Recognizing a helical surface on a Sinomicrobium copper chaperone

A binder that covers exposed hydrocarbon must also accommodate the charges beside it, since taking a charged group out of water is costly unless it finds a partner. This site on a copper chaperone from Sinomicrobium poses that problem: its helices mix valine, isoleucine, leucine and methionine with arginine, aspartate and histidine. The binder is an antibody Fv, with heavy (HC) and light (LC) chains each numbered sequentially.

Target: MKKEIPAIVEIFRTDITDPVRADICALVLSRHFPHAGIDFDLEDTDHILRIEDSDIDPEGIISVLKSMGITGDLL

Starting design: VH: EVQLVQSGAEVKKPGESLRISCKGSGYDLDFAFIEWVRQMPGKGLEWMGDIVLYNSATTYSPSFQGHVTISADKSISTAYLQWSSLKASDTAMYYCARENTPEEFSIGYWGQGTLVTVSS VL: DIVMTQTPLSLPVTPGEPASISCKSSQSLLHSQVKRNLLTWYLQKPGQSPQLLIYWASYRASGVPDRFSGSGSGTDFTLKISRVEAEDVGVYYCQNGLSKPFTFGQGTKLEIK

A model of the two together, with the target as the first chain:
Amino acid sequence: MKKEIPAIVEIFRTDITDPVRADICALVLSRHFPHAGIDFDLEDTDHILRIEDSDIDPEGIISVLKSMGITGDLL
Amino acid sequence: EVQLVQSGAEVKKPGESLRISCKGSGYDLDFAFIEWVRQMPGKGLEWMGDIVLYNSATTYSPSFQGHVTISADKSISTAYLQWSSLKASDTAMYYCARENTPEEFSIGYWGQGTLVTVSS
Amino acid sequence: DIVMTQTPLSLPVTPGEPASISCKSSQSLLHSQVKRNLLTWYLQKPGQSPQLLIYWASYRASGVPDRFSGSGSGTDFTLKISRVEAEDVGVYYCQNGLSKPFTFGQGTKLEIK
């Protein structure tokens, strides 16, 4: 309950350009990773996905993106 | 494209066991949530629970926790709903559904339903 | 559990006339991260599986005619049909999409009178 474990931040490049698709993606990710902070910066040329959590599985994130037809690369 | 095909109607007696199935096709369903919904005769829809095929992670509505088992076999893209001992009150239409699709921003694909009748 | 309350439960309508269905939730359905109201509308036509009409309170699903519209936020939501057609008969349900259990409203049966 206390935030005694340092939060980890991972940054992903994506091919998401549509804000509605980004919202769907954020909802799907939040159901799979219910404690994660999820933010998109679609104005960045890399269409950034930022994930913040105490424990992050980058391969799991990429796999969920792929299941939605989204390309994601860990930066 | 996305299809959810459910197993056929069942007529059972109280106390019997039953497992019904929901087979998905069309796209990789491993990370999708498959939902189960009950509709008692003449009544509305009731959310029972869901499962992710990839790791069989399940969540039950409190009303159904301990009364049914939701499970999956991801090798054949199939989710299951199971009773160890049916009651007459389990008579209902059972739907499986998928809330998310990466293709169309659509959050609702429904199976055709499985009618379960439990009577003496 | 979030309680979803629909009114009316029965809605007789003359073809060509508008229809309006209310759905109220016991808690706000606004998702804190994505800032969307996670309220879904379905239609179950006689003898059929439910079908998605509206997601996120106001977004029409693919293939849904534009005579259907959703509005509202927080705890109060409305589904409107601008001109009812015979094919619109059935039972309309709202559903909480914010937190499990994803409860449904009681349903509104739309009938041609």
């Amino acid at each position: 309950m206390k935030k005694e474990i340092p939060a980890i931040v991972e940054i992903f490049r994506t091919d998401i350009t549509d804000p509605v698709r980004a919202d769907i993606c954020a909802l799907v990710l939040s159901r799979h990773f219910p404690h994660a902070g999820i933010d998109f910066d679609l104005e960045d040329t890399d269409h950034i996905l930022r994930i913040e959590d105490s424990d992050i599985d980058p391969e799991g994130i990429i796999s969920v993106l792929k299941s939605m037809g989204i390309t994601g690369d860990l930066l | 494209e996305v299809q959810l095909v459910q197993s056929g109607a069942e007529v059972k007696k109280p106390g019997e066991s039953l497992r019904i199935s929901c087979k998905g096709s069309g796209y990789d369903l491993d990370f999708a949530f498959i939902e189960w919904v009950r509709q008692m005769p003449g009544k509305g829809l009731e959310w029972m629970g869901d499962i992710v095929l990839y790791n069989s992670a399940t969540t039950y509505s409190p009303s159904f926790q301990g009364h049914v088992t939701i499970s999956a076999d991801k090798s054949i893209s199939t989710a299951y709903l199971q009773w160890s001992s049916l009651k007459a009150s389990d008579t209902a239409m059972y739907y499986c559904a998928r809330e998310n699709t990466p293709e169309e921003f659509s959050i609702g694909y429904w199976g055709q339903g499985t009618l379960v009748t439990v009577s003496s | 559990d979030i309680v979803m309350t629909q009114t009316p439960l029965s809605l007789p309508v003359t073809p060509g006339e508008p229809a309006s269905i209310s759905c109220k939730s016991s808690q706000s359905l606004l998702h804190s991260q994505v800032k969307r109201n996670l309220l879904t509308w379905y239609l179950q036509k006689p003898g059929q599986s439910p079908q998605l009409l509206i997601y996120w309170a106001s977004y029409r699903a693919s293939g849904v005619p534009d005579r259907f519209s959703g509005s509202g936020s927080g705890t109060d939501f409305t589904l409107k049909i601008s001109r009812v057609e015979a094919e619109d008969v059935g039972v309309y349900y709202c559903q909480n999409g914010l937190s499990k259990p994803f409860t449904f409203g009681q349903g509104t049966k739309l009938e041609i009178k």

All structures, and all verdicts on whether a mutation helps, harms or preserves binding, come from computation rather than measurement.

Initially, LC Trp56 covers target Val20, Asp23, Ile24 and Leu27, while LC Arg36 pairs with Asp23. Target Arg31 forms salt bridges with HC Glu35 and Asp50, flanked by HC Phe33 and LC Phe102. HC Phe31 lies against target His32 and the neighbouring helix. This design is the first running best.

1. HC Phe105→Tyr with LC Gln33→Asn is predicted to be beneficial, and becomes the running best. The HC ring keeps its contact with target Ile24 but leaves Arg21. LC Gln33 only grazed target Ala36 and Ile38, whereas the shorter asparagine hydrogen-bonds to the Ile38 backbone. That bond may contribute, but neither mutation is tested alone.

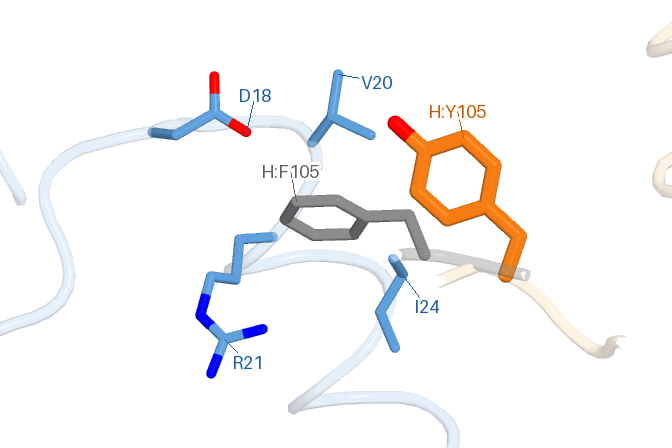
HC Phe105→Tyr beside target Val20, Arg21 and Ile24, with the old side chain gray, the new one orange and target residues blue. Throughout, dashed lines are the polar contacts of just the one model drawn; only those that persist from model to model count as bonds in the text.

2. HC Ala32→His with LC His31→Asn is predicted to be neutral, and is set aside. Neither residue at HC 32 makes steady contact, and the smaller LC asparagine largely relinquishes target Leu27. The pose shifts: HC Pro102 and Glu103 gain packing, perhaps offsetting the loss of HC Phe31 from target His32 and HC Tyr105 from Ile24.

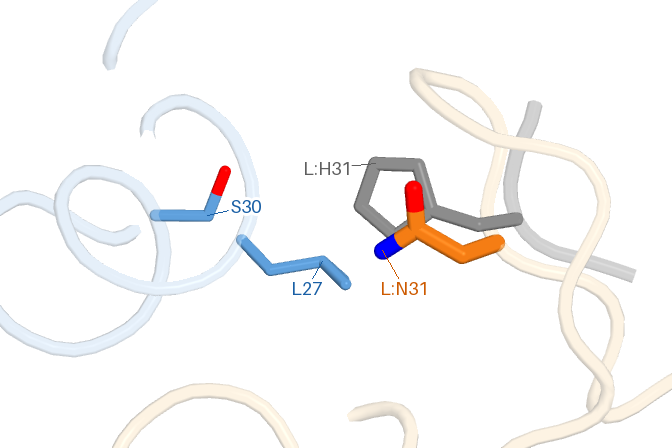
LC His31→Asn beside target Leu27 and Ser30.

3. For HC Ala32→His with LC Lys100→Tyr, the predicted effect is negative. Removing the lysine takes a like charge away from target Arg31, but the tyrosine only brushes that arginine, and HC His32 again finds no partner. These contacts do not explain the decline.

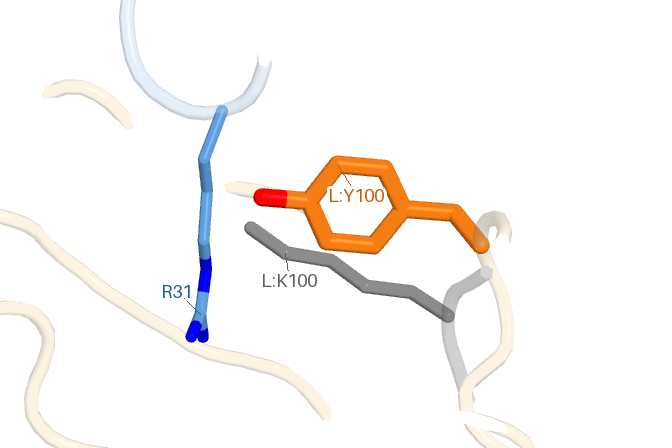
LC Lys100→Tyr near target Arg31.

4. Pairing LC Lys100→Tyr with HC Ile107→Leu leaves predicted binding about the same. Here tyrosine hydrogen-bonds to target Arg31, while HC 107 stays out of contact. The pose moves, adding packing by HC Pro102 and Glu103 but losing the LC Arg36 salt bridge and both aromatic contacts with target Ile24. The running best stands.

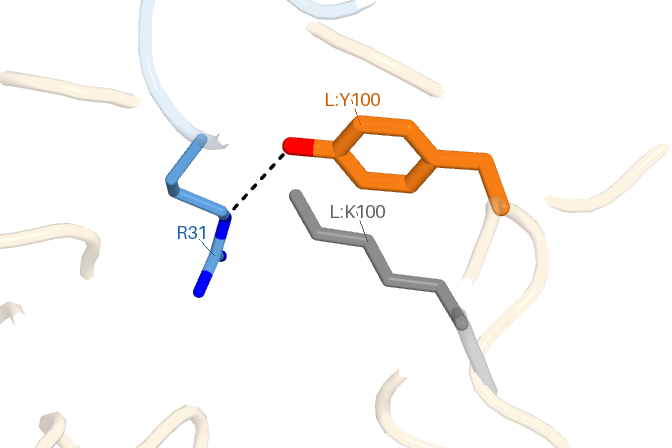
LC Lys100→Tyr and target Arg31.

5. HC Val52→Gln with LC Phe102→Ser is predicted to be strongly deleterious, and no reliable pose emerges. The valine had only skimmed target His32, but the phenylalanine lay against Arg31. Serine cannot supply that broad face, a plausible cost, although the longer, polar glutamine may also interfere.

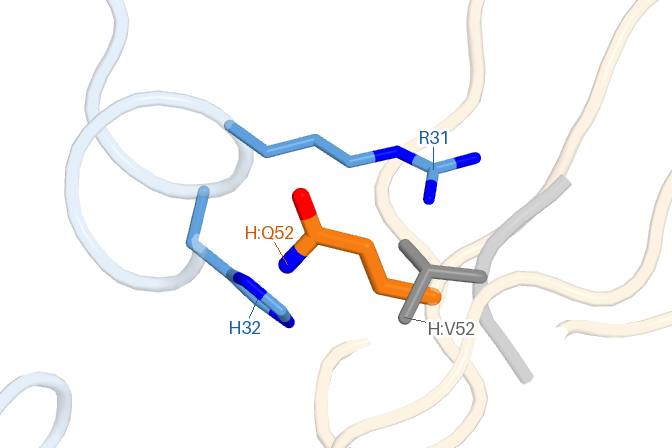
HC Val52→Gln near target Arg31 and His32.

6. The predicted effect of HC Asp50→Val with LC Val34→Leu is sharply negative, with no dependable pose. Valine cannot replace the aspartate's salt bridge to target Arg31, which may leave that charge poorly compensated. Leucine could also crowd target Asp23 and Leu27, where LC Val34 sat.

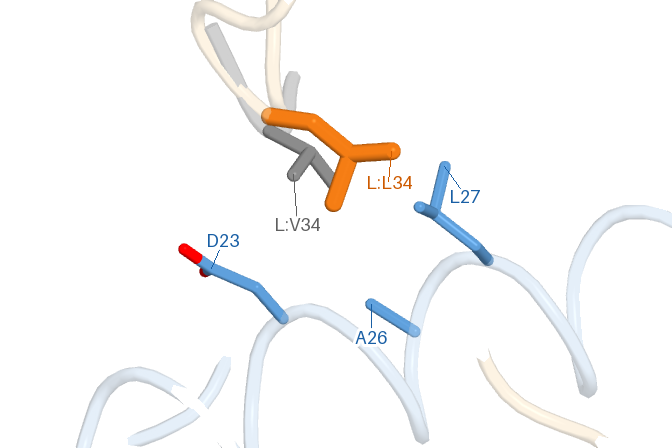
LC Val34→Leu, overlaid on the earlier pose, beside target Asp23, Ala26 and Leu27.

7. HC Pro102→Val with HC Glu103→Gly is predicted to be neutral, and is not retained. Position 102 has no steady contact before or after. Glycine gives up the glutamate's salt bridge to target Arg21 and just grazes Ile24, suggesting that this ion pair contributes little.

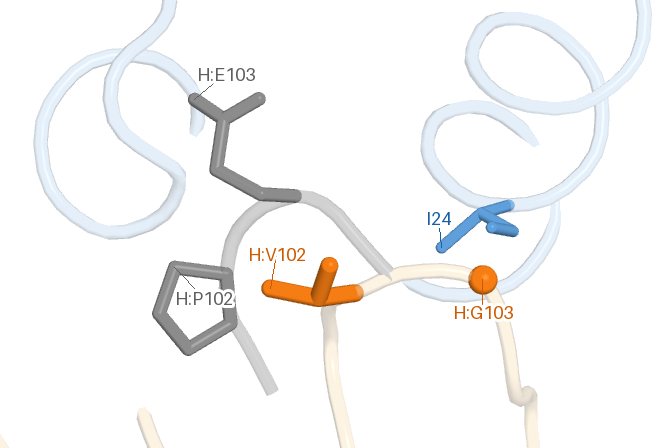
HC Pro102→Val and Glu103→Gly near target Ile24, with the old binder overlaid on the new pose.

8. LC Leu30→Val with LC Val34→Thr makes little predicted difference and is also left behind. LC 30 remains off the target. Threonine, branched and sized like valine, preserves packing on target Asp23 and Leu27, so shape may matter more than polarity here. HC Glu99 gains contact with target Arg31, and LC His31 a hydrogen bond to Ser30.

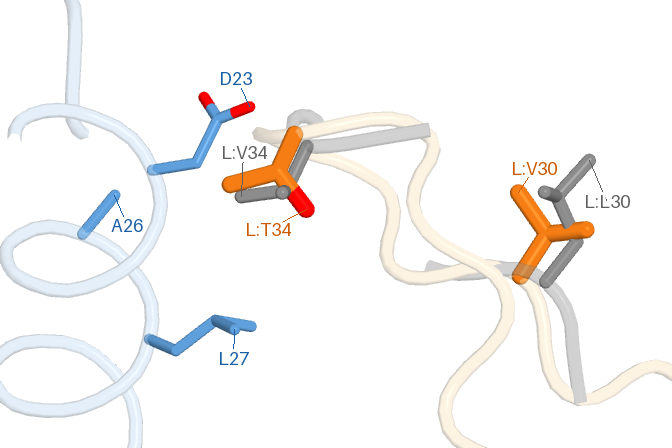
LC Val34→Thr and Leu30→Val, with target Asp23, Ala26 and Leu27.

9. HC Phe33→Arg with LC Val34→Trp is predicted to be highly deleterious, and the pose becomes uncertain. A positive charge replaces the ring that covered target Arg31 and His32, while a bulky indole replaces the valine against Asp23 and Leu27. Repulsion, crowding or both could be responsible.

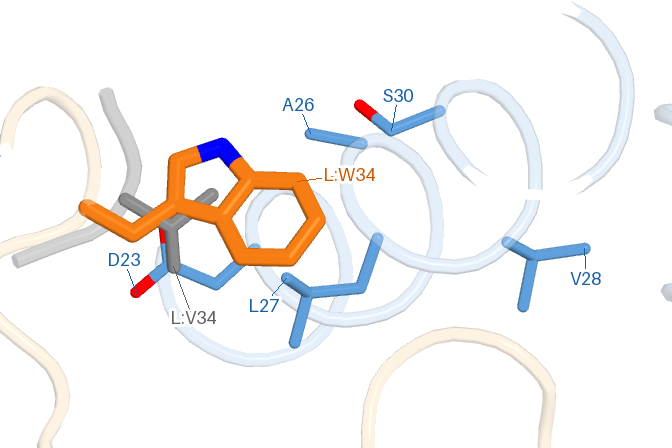
LC Val34→Trp, overlaid on the earlier pose, near target Asp23, Leu27 and Ser30.

10. Combining HC Phe33→Arg with LC Trp56→Tyr has a large negative predicted effect, again without a trustworthy pose. Tyrosine offers less surface than the tryptophan spanning target Val20, Asp23, Ile24 and Leu27. The recurrence of HC Arg33 casts suspicion on a cation beside target Arg31, without clearing either partner mutation.

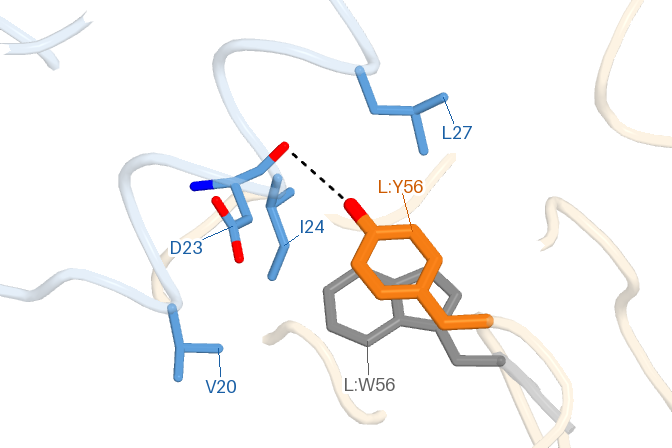
LC Trp56→Tyr beside target Val20, Asp23, Ile24 and Leu27.

11. For HC Ala32→His with HC Ser106→Gly, the predicted effect is positive, giving a new running best. Unlike alanine, the histidine hydrogen-bonds to the backbone of target Ser67. HC 106 makes no steady contact either way, yet HC Thr101 gains target Ile24 and Val28, and HC Tyr105 gains Leu27, while HC Glu99 loses a salt bridge to Arg31. Since HC His32 found no partner in variants 2 and 3, glycine may let the loops settle differently.

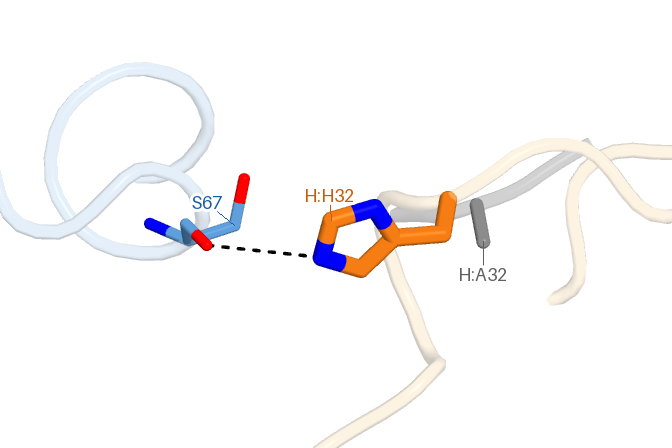
HC Ala32→His beside target Ser67.

12. HC Phe33→Leu with HC Pro102→Asn is predicted to be deleterious. Leucine still touches target Arg31 and His32, and asparagine trades packing on Met68 for a hydrogen bond to Arg21. HC Glu99 regains its salt bridge, but HC Thr101 leaves target Ile24. The polar gains may not repay the lost ring and nonpolar packing.

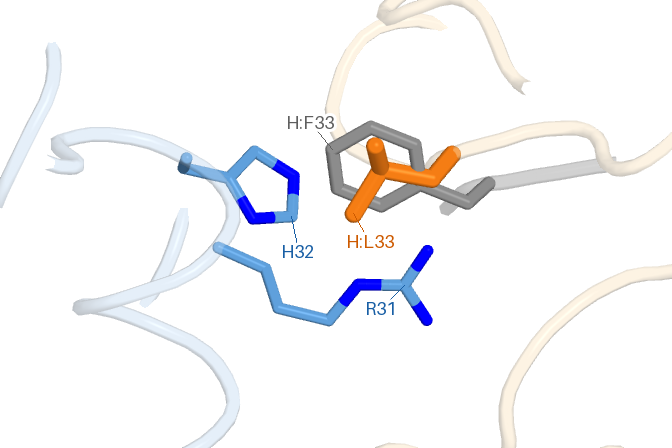
HC Phe33→Leu beside target Arg31 and His32.

13. With HC Tyr54→Glu and LC Ala57→Val, the prediction is neutral and the running best stays. A glancing contact between the tyrosine and target His32 disappears, and LC 57 remains out of contact. HC Val52 and LC Arg36 pick up packing on target His32 and Asp23, respectively. Both mutated positions appear peripheral.

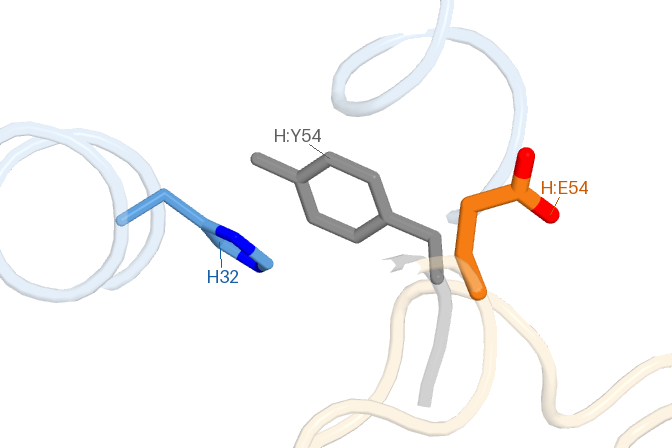
HC Tyr54→Glu near target His32.

14. HC Asp50→Tyr with LC Phe102→Trp is predicted to be markedly deleterious. Tryptophan still lies against target Arg31, but tyrosine scarcely reaches it, and the salt bridges from both HC Asp50 and Glu35 vanish. HC Thr101 also loses its packing, though HC Tyr105 gains target Val20. As in variant 6, removing the acid is a likely cause.

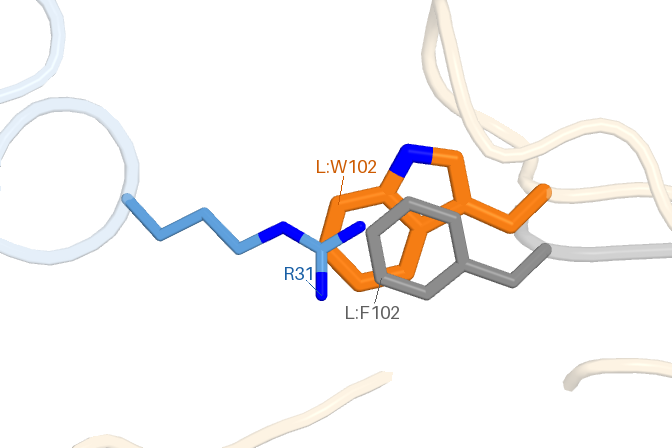
LC Phe102→Trp beside target Arg31.

15. The predicted effect of HC Leu29→Phe with LC Lys100→Tyr is negligible, and neither is kept. HC 29 stays off the target, while HC Tyr54 gains packing on target His32. LC Tyr100 replaces a like charge with a hydrogen bond to target Arg31, yet none of its three appearances brings an improvement.

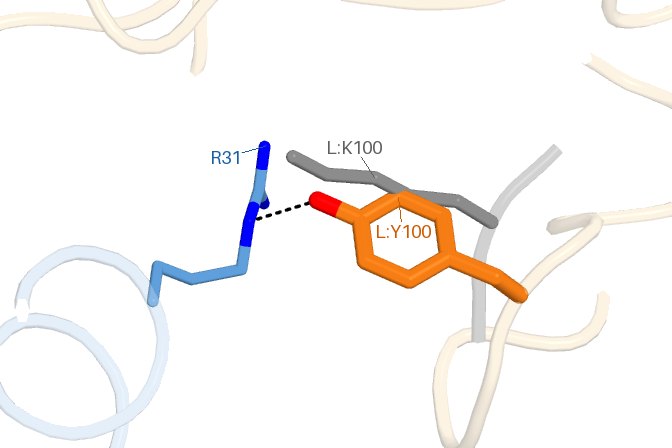
LC Lys100→Tyr next to target Arg31.

16. HC Phe31→Asp with HC Phe33→Tyr is predicted to be strongly deleterious. Aspartate hydrogen-bonds to target Ser63 and, through backbone, to Ser67, but abandons His32. Tyr33 keeps its packing and hydrogen-bonds to target Arg31. HC Tyr54 reaches target Asp57 and Gly60, while HC Thr101 leaves Ile24 and Val28. Extra hydrogen bonds apparently cannot replace the lost nonpolar cover.

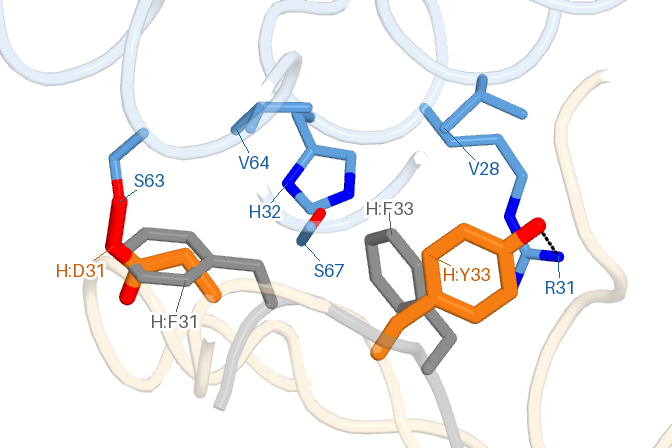
HC Phe31→Asp and Phe33→Tyr, with target Arg31, His32, Ser63 and Ser67.

17. HC Phe33→Tyr with LC Phe102→Tyr is predicted to be neutral, and is not adopted. Both rings keep their packing, HC Tyr33 hydrogen-bonds to the backbone of target Arg31, and HC Glu99 regains its salt bridge. This tolerance points toward HC Asp31 as the main liability in variant 16.

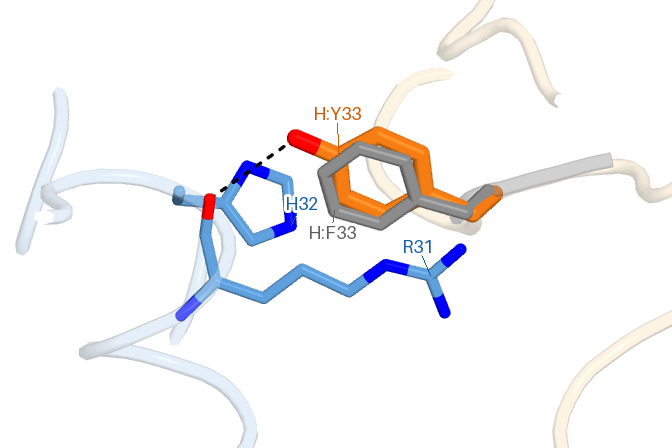
HC Phe33→Tyr beside target Arg31 and His32.

The best design overall is variant 11, carrying HC Ala32→His, Phe105→Tyr and Ser106→Gly with LC Gln33→Asn. Its predicted binding is far better than that of the start, and its modelled interface is moderately confident, although the LC Asn33 hydrogen bond is no longer among its contacts.

Final design: VH: EVQLVQSGAEVKKPGESLRISCKGSGYDLDFHFIEWVRQMPGKGLEWMGDIVLYNSATTYSPSFQGHVTISADKSISTAYLQWSSLKASDTAMYYCARENTPEEYGIGYWGQGTLVTVSS VL: DIVMTQTPLSLPVTPGEPASISCKSSQSLLHSNVKRNLLTWYLQKPGQSPQLLIYWASYRASGVPDRFSGSGSGTDFTLKISRVEAEDVGVYYCQNGLSKPFTFGQGTKLEIK

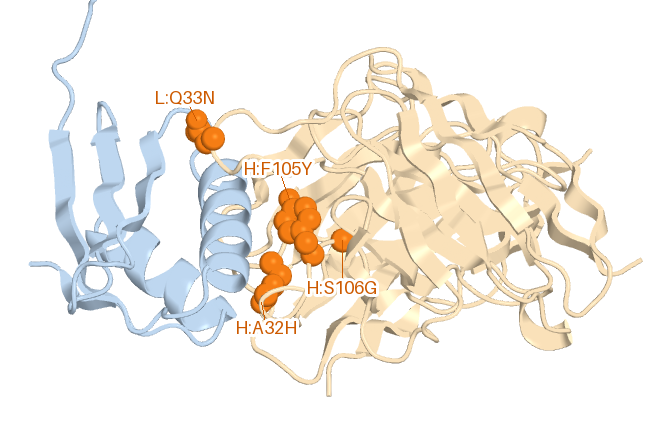
The whole final complex, with the target pale blue, the binder pale orange and side chains that differ from the start as orange spheres.

The predictions favor enclosing target Arg31 with acids at HC 35 and 50 and with phenylalanine or tyrosine at HC 33 and LC 102. Over the target's hydrophobic stretch from Val20 to Val28, they favor LC Trp56, HC Tyr105, HC Thr101 and a small branched residue at LC 34, with LC Arg36 meeting Asp23. Near target His32 and Ser67, they favor a ring at HC 31 and histidine at HC 32, accompanied by HC Gly106.

Because mutations come in pairs, individual blame remains an inference. The changes to avoid appear to be a cation at HC 33, loss of the acid at HC 50, a small polar residue at HC 31 or LC 102, and possibly bulk at LC 34. New hydrogen bonds bring no predicted advantage when they come at the expense of established packing.